# Designing a minibinder for a Vibrio DUF4157 domain-containing protein

The target is a DUF4157 domain-containing protein from Vibrio.

Target sequence: MPLAIEFVYNNEKHALENGTPLLPQYMEIAQRVGIKHPEKVRLLYVDKLPMPKNDSLKFQMERLGLDSPYLAGMTYGYGIYIKHSAKGDKLLLSHELIHVRQAEELGLEASPVSTFCN

Starting binder sequence: MSKRLEAFIAFLDAIMKILKDGKVSDSKDLKKFLKSVEALSKEFKDDPEMQKRLKAIKDLLDKYVKDGSDIDIKILVALADDVLDRFLETKP

Structure prediction before any mutation:
């Protein structure tokens, strides 16, 4: 398994185990953007977005700006990570839900980390 | 995927890139965002409520282009929220 795919899979698993389902208002957005299984989505609020420990993958993410302190959300399959400071940001969440749809349709390889780091 | 959804996705991608920077600039990001607004306007040409909301965004950006006025990011976010709200009201 490529390092980027493994990173995505592990972060999805962590969010599925520790996150919360979408509130009803966000469920509407998920359905409208075409997620087939919106009940599988899990939100996890964090202080910092996940970064890999592997130096090669970390370097690739840094080159692509995926370590930016201004980046407030990231999606790994059905798992959405949102910084606490961005809680309630509907535009951000709608954007992350589009990434859920992409992963659902195209597989975990379509996640932002997998697309740019593999 | 519908053309309306495709245009909305492009709009979200473009505005999220601008919001990540915390300001609007004369860069490629602004041009990409303006293109996404025009594409969304085309797909919703028969939707007056969407046209009004997209016009408000165009007018805000035109002031920046014409006289260099700073764009209030809070206003841009509010206008983009209006576009999201209208998108959700339309039939999938």
């Amino acid at each position: 398994m490529p390092l980027a795919i493994e990173f995505v899979y592990n972060n999805e698993k962590h969010a599925l185990e520790n996150g919360t389902p979408l509130l009803p208002q966000y469920m509407e957005i998920a359905q409208r953007v075409g997620i087939k299984h919106p009940e599988k989505v899990r939100l996890l609020y964090v202080d910092k977005l996940p970064m890999p420990k592997n130096d090669s993958l970390k370097f690739q993410m840094e080159r692509l700006g995926l370590d930016s302190p201004y980046l407030a959300g990231m999606t790994y399959g059905y798992g959405i990570y949102i910084k606490h400071s961005a809680k309630g940001d509907k535009l951000l969440l709608s954007h992350e839900l589009i990434h859920v749809r992409q992963a659902e349709e195209l597989g975990l390889e379509a996640s932002p980390v997998s697309t740019f780091c593999n | 995927m519908s053309k309306r959804l495709e245009a909305f996705i492009a709009f979200l991608d473009a505005i999220m890139k601008i919001l990540k920077d915390g300001k609007v600039s004369d860069s490629k990001d602004l041009k990409k965002f303006l293109k996404s607004v025009e594409a969304l306007s085309k797909e919703f040409k028969d939707d007056p409520e969407m046209q009004k909301r997209l016009k408000a965004i165009k007018d805000l950006l035109d002031k920046y282009v014409k006289d260099g006025s700073d764009i209030d990011i809070k206003i841009l976010v509010a206008l983009a929220d209006d576009v999201l709200d209208r998108f959700l009201e339309t039939k999938p």

All structures and binding effects described here are predicted by computation; none has been measured.

## Round 1: I9T + L84W

What follows from threonine in the binder's helix 1 and tryptophan in its helix 4?

Result: The pair scores far below the starting design, which remains the template, the best design so far. T9 still rests on target I98. W84 keeps leucine's contacts with target K90 and L91, reaches I29 and hydrogen-bonds to S94. However, binder L12 loses target H95, and binder L88 loses target R32. The bulky ring may displace its neighbours, though the threonine could also be responsible.

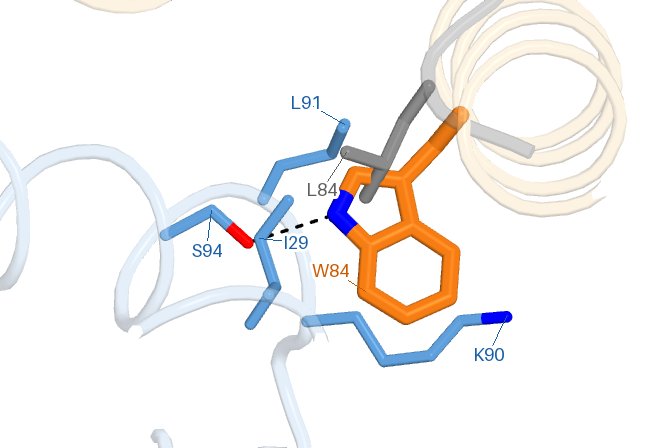
L84W beside target I29, K90, L91 and S94, with the old side chain gray, the new one orange and target residues blue. In every panel, a dashed line is a polar contact in that particular model; only those that persist from model to model count as bonds in the text.

## Round 2: K17M

Does it matter if this helix 1 lysine becomes methionine?

Result: The predicted effect is neutral, and the template stays. Neither side chain makes lasting contact with the target, which probably explains why removing the charge matters so little.

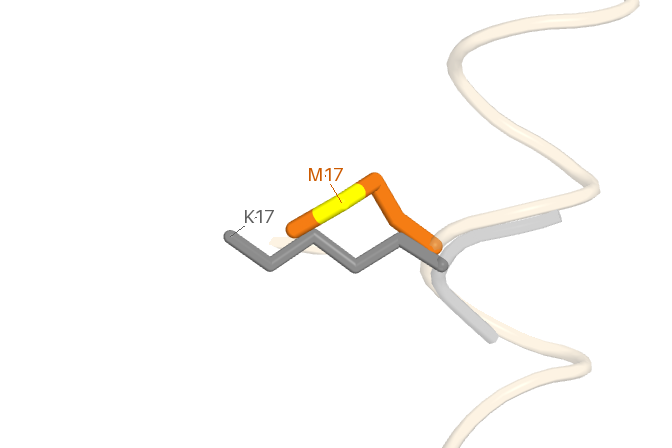
K17M, with no target residue near enough to draw.

## Round 3: L84G + P92V

How does the binder fare with glycine in helix 4 and valine at its tail?

Result: It scores far below the template, and both replacements are dropped. L84 lay against target K90 and L91, and P92 against target R32; the variant has no reliable bound position. Glycine removes a side chain and tends to loosen helices, but its share of the loss cannot be separated from valine's.

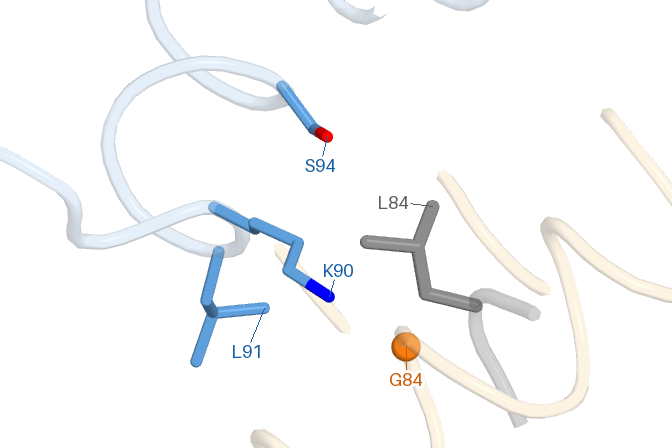
L84G with target K90, L91 and S94.

## Round 4: L84M

What does methionine do at this same helix 4 position?

Result: The predicted effect is negative, so leucine stays. M84 touches target K90 and L91 just as L84 does. The contacts leave the drop unexplained, although a more flexible chain may cost more to hold in place.

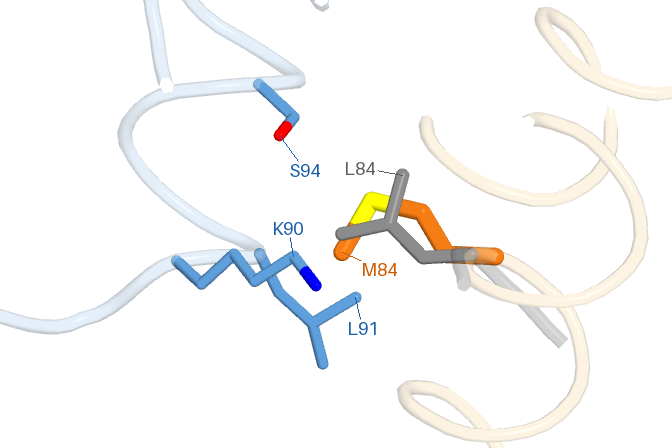
L84M next to target K90, L91 and S94.

## Round 5: M16R + F87L

What happens with arginine in helix 1 and leucine in helix 4?

Result: The predicted effect is strongly negative, and the template is unchanged. M16 nestled among target L91, L92 and H95, while F87 lay against target R32 and shared a backbone hydrogen bond with it. The variant cannot be placed on the target with confidence. A charge among leucines and the loss of an aromatic ring are both plausible causes.

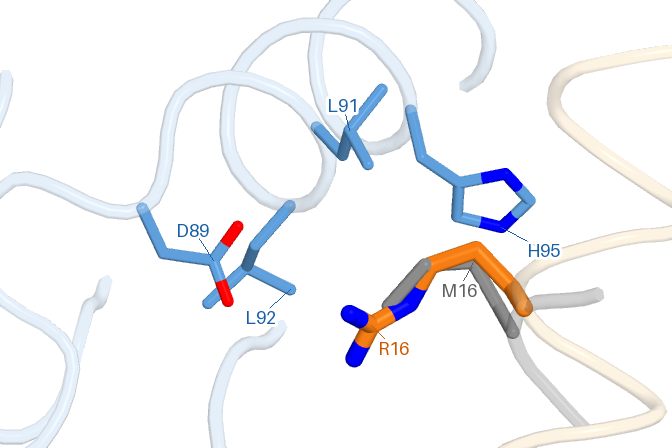
M16R with target D89, L91, L92 and H95.

## Round 6: L5H

How does histidine compare with leucine early in helix 1?

Result: Histidine scores far below leucine and is discarded. L5 made a hydrophobic contact with target V33, whereas H5 leaves the complex without a dependable model. A polar ring is probably a poor partner for that valine.

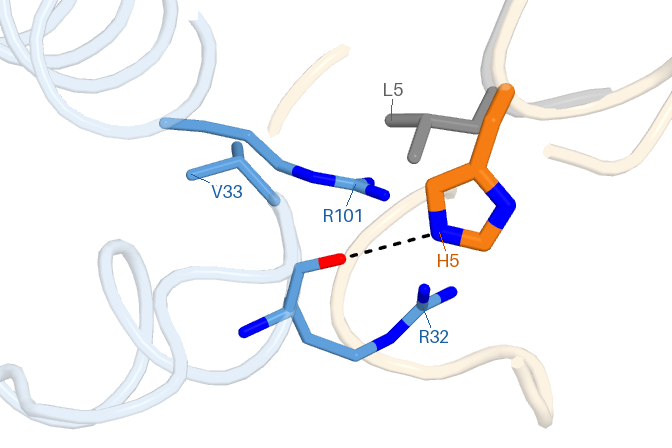
L5H near target R32, V33 and R101.

## Round 7: F87I

What is the effect of isoleucine for this helix 4 phenylalanine?

Result: It is predicted to be strongly negative, so F87 remains. With the ring that rested on target R32 gone, no trustworthy binding arrangement emerges. Aromatic faces pair well with arginine, and the similar outcome in round 5 suggests that an aliphatic side chain cannot stand in.

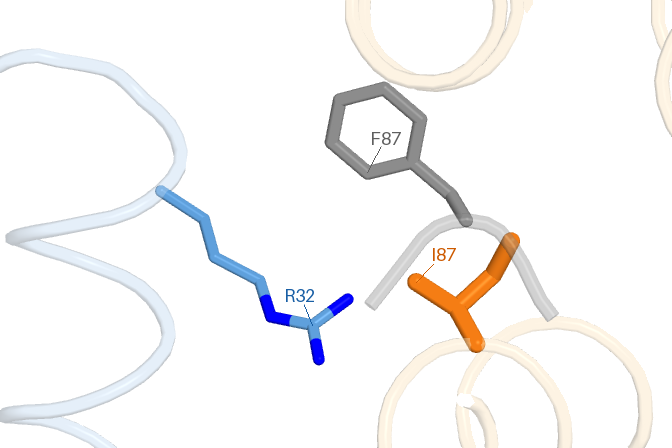
F87I beside target R32.

## Round 8: P92Y

What changes when tyrosine ends the binder's terminal loop?

Result: The variant scores below the template and is set aside. Both proline and tyrosine lean on target R32, so the contacts give no clear cause. Proline's rigidity may help position the tail.

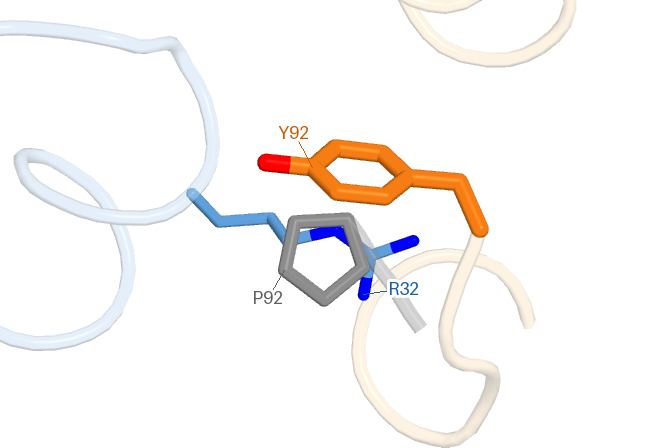
P92Y beside target R32.

## Round 9: V77R

How does arginine fare in place of this helix 4 valine?

Result: V77R scores above the template and is carried forward. Valine only grazed target L91, while arginine forms a salt bridge with target D89. The gain probably comes from trading a marginal contact for a long, positive side chain that reaches an acidic loop residue.

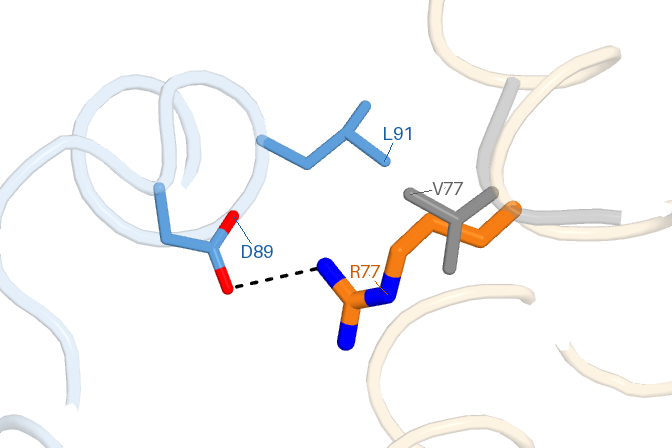
V77R with target D89 and L91.

## Round 10: L12Y + D13T

What comes of placing tyrosine and threonine side by side in helix 1?

Result: The pair scores far below the V77R template and is not kept. L12 sat against target S94, H95 and I98, and D13 hydrogen-bonded to target H95. Afterwards the binder's placement is uncertain. Tyrosine may be too large for this stretch of target helix, but its effect is not isolated.

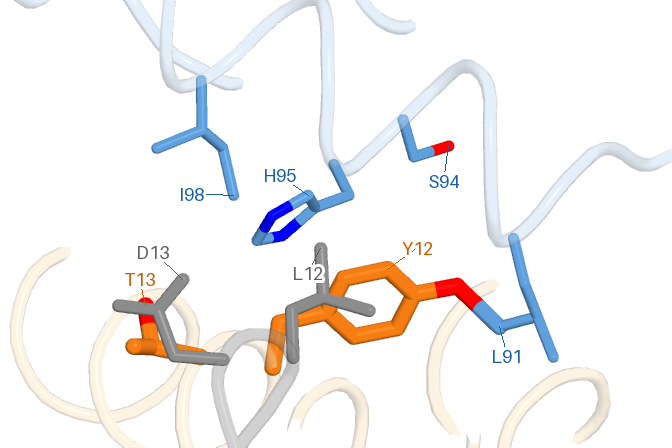
L12Y + D13T with target L91, S94, H95 and I98.

## Round 11: L5F

What does phenylalanine do at position 5 of helix 1?

Result: Its predicted effect is strongly negative, and L5 is retained. Where leucine sat firmly on target V33, F5 only brushes V33 and R32. Binder L12 gains target L91, but binder D81 loses it, and binder T90 loses a hydrogen bond to target R32. Shape appears to matter here as well as hydrophobicity.

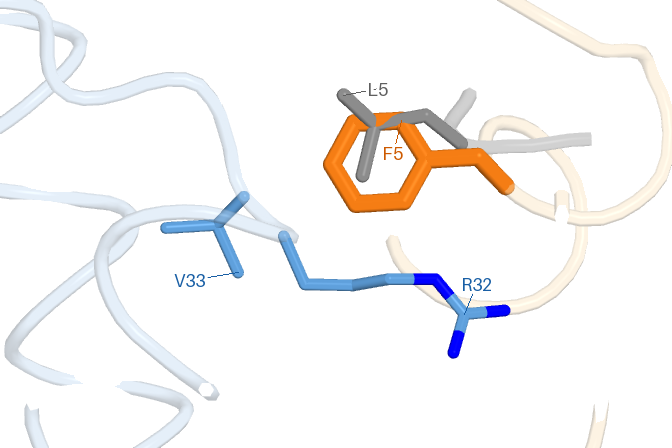
L5F near target R32 and V33.

## Round 12: D13H

How does the design respond to histidine for this helix 1 aspartate?

Result: It scores below the template, which keeps D13. The hydrogen bond to target H95 survives, binder L12 gains target L91, and binder K20 adds a backbone hydrogen bond with target S68. Meanwhile, binder D81 leaves target L91 and sits near target D89. Repulsion between those two acids may outweigh the gains.

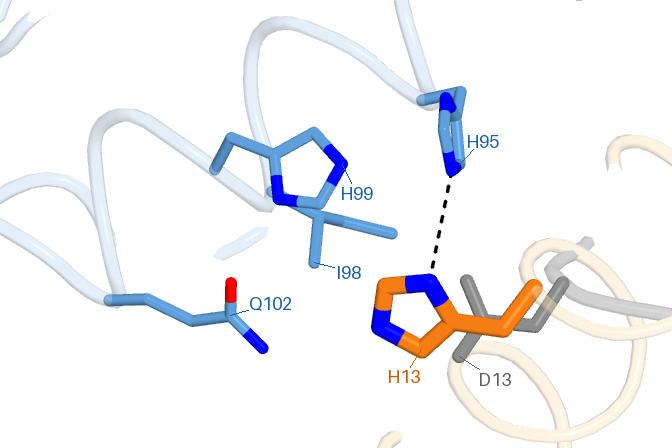
D13H with target H95, I98, H99 and Q102.

## Round 13: L5M + A80I

What follows from methionine in helix 1 and isoleucine in helix 4?

Result: Together they score far below the template, and neither is adopted. M5 adds target R32 to leucine's contact with V33, and I80 meets target L91 as alanine did. Binder R77 also gains that L91, while binder D81 loses it. Crowding is possible, but the contacts do not clearly account for so large a drop.

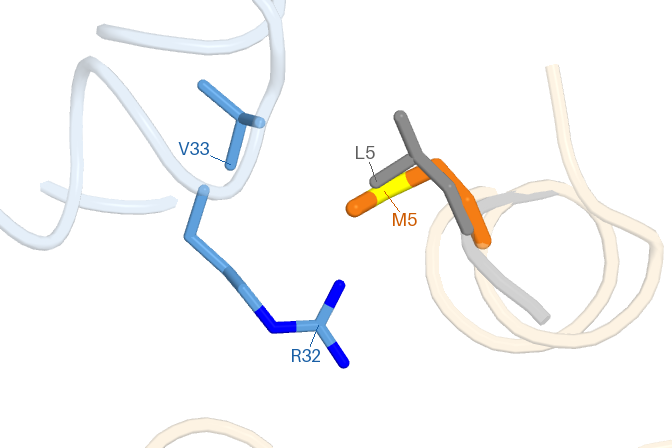
L5M beside target R32 and V33.

## Round 14: D81F

How does phenylalanine compare with this helix 4 aspartate?

Result: The predicted effect is strongly negative, leaving the template as it is. F81 touches target L91 as D81 did, and binder L12 gains the same partner. These contacts do not explain the loss; perhaps a large nonpolar ring is ill suited to a spot near charged target D89 and K90.

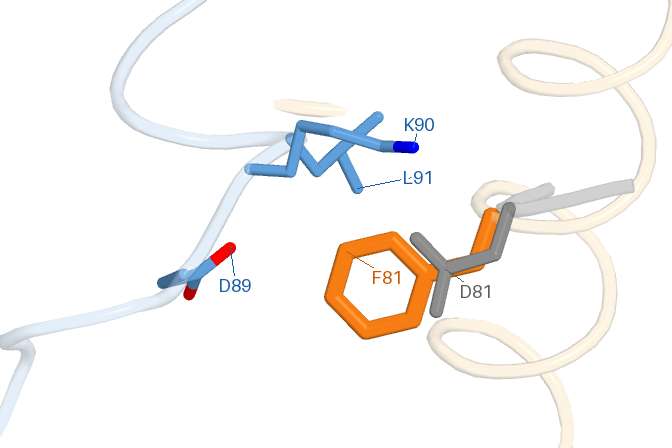
D81F with target D89, K90 and L91.

## Round 15: I9W + D13Y

What do two aromatic replacements in helix 1 produce?

Result: The variant scores below the template and goes no further. W9 extends isoleucine's contact with target I98 to R101 and Q102. Y13 rests against target H95 without aspartate's hydrogen bond, and binder L12 loses that histidine. The wider footprint may come at the cost of a close fit, though neither replacement is tested alone.

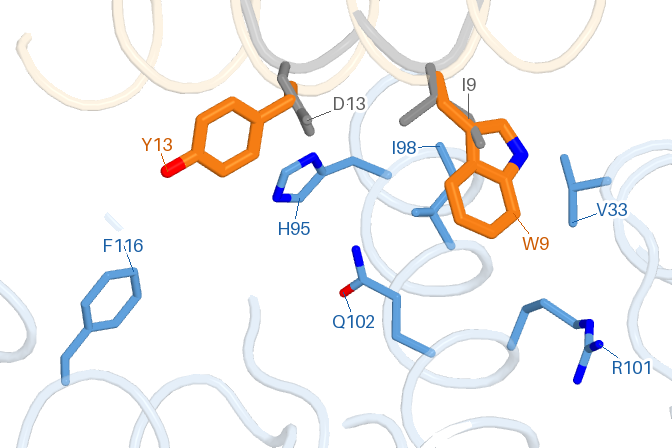
I9W + D13Y with target V33, H95, I98, R101, Q102 and F116.

## Round 16: D81N + L84N

What do two asparagines in helix 4 produce?

Result: The predicted effect is positive, and both join R77 in the template. N81 stays against target L91 and adds a hydrogen bond to its backbone. N84 keeps target L91, gives up K90 and hydrogen-bonds to S94. Binder K20 also gains a backbone hydrogen bond with target S68.

Compact amides may suit this patch by supplying hydrogen bonds without bulk, and N81 removes a negative charge near target D89. The credit belongs to the pair. W84 also bonded to target S94 in round 1, so that bond is no guarantee of a gain.

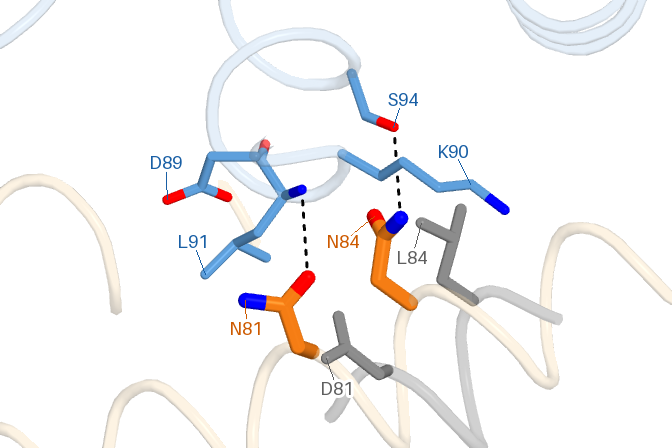
D81N + L84N with target D89, K90, L91 and S94.

## Round 17: L12V + D85G

How does the binder fare with valine in helix 1 and glycine in helix 4?

Result: It scores above the template, and both replacements are kept. In that template L12 touched target S94 and H95; V12 meets target L91, H95 and I98. G85 gives up aspartate's salt bridge to target K90 and has no lasting partner. Binder I15 gains target L91, and binder N81 hydrogen-bonds to target D89. Binder D13 loses its bond to target H95, while binder M16 and A80 lose target L92 and L91, respectively.

The smaller side chains may let the helices settle more favorably, but their contributions cannot be separated.

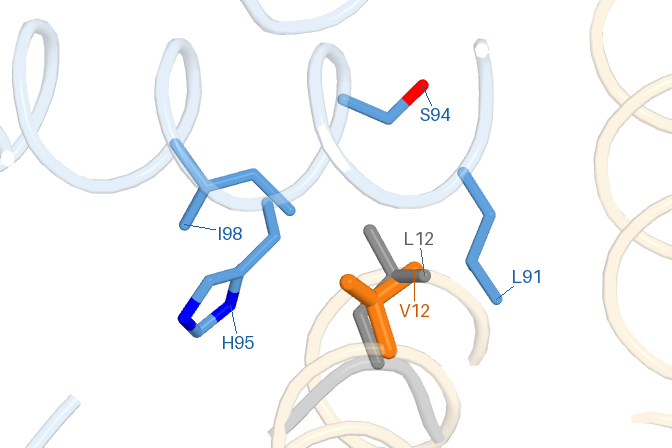
L12V with target L91, S94, H95 and I98.

## The final design

The best design carries L12V + V77R + D81N + L84N + D85G. It scores far above the start, with a confidently predicted interface.

Final binder sequence: MSKRLEAFIAFVDAIMKILKDGKVSDSKDLKKFLKSVEALSKEFKDDPEMQKRLKAIKDLLDKYVKDGSDIDIKILRALANDVNGRFLETKP

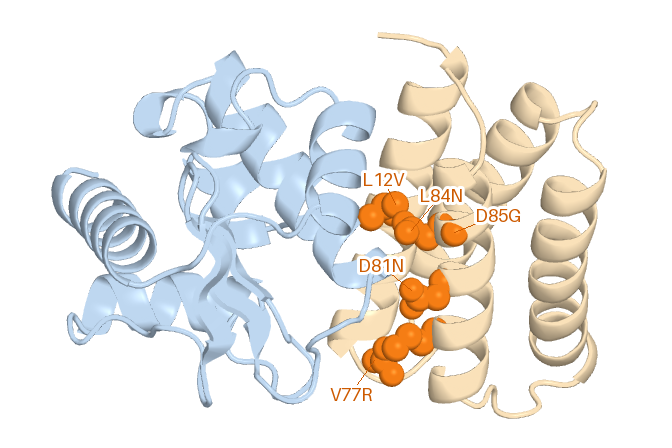
The final complex, with the target pale blue, the binder pale orange and side chains that differ from the start as orange spheres.

## What this target wants from a binder

The predictions favor modestly sized hydrophobic side chains along binder helix 1: L5 on target V33, I9 on target I98, and V12, I15 and M16 around target L91, with V12 and M16 also meeting H95. Binder F8 covers target S94, and binder K20 reaches target L64, S68 and L71.

On helix 4, they favor the N81 and N84 pair, which hydrogen-bonds to target D89, S94 and the L91 backbone. Arginine at binder position 77 helps when introduced, although its salt bridge is not among the final contacts. Binder L88 rests on target I29, while target R32 is held by aromatic F87, hydrogen-bonding T90 and rigid P92.

The predictions discourage replacing binder L5, F87 or P92, or putting histidine at 13 or methionine at 84. Every variant that adds a large aromatic side chain at the interface scores below its template, even when it makes extra contacts.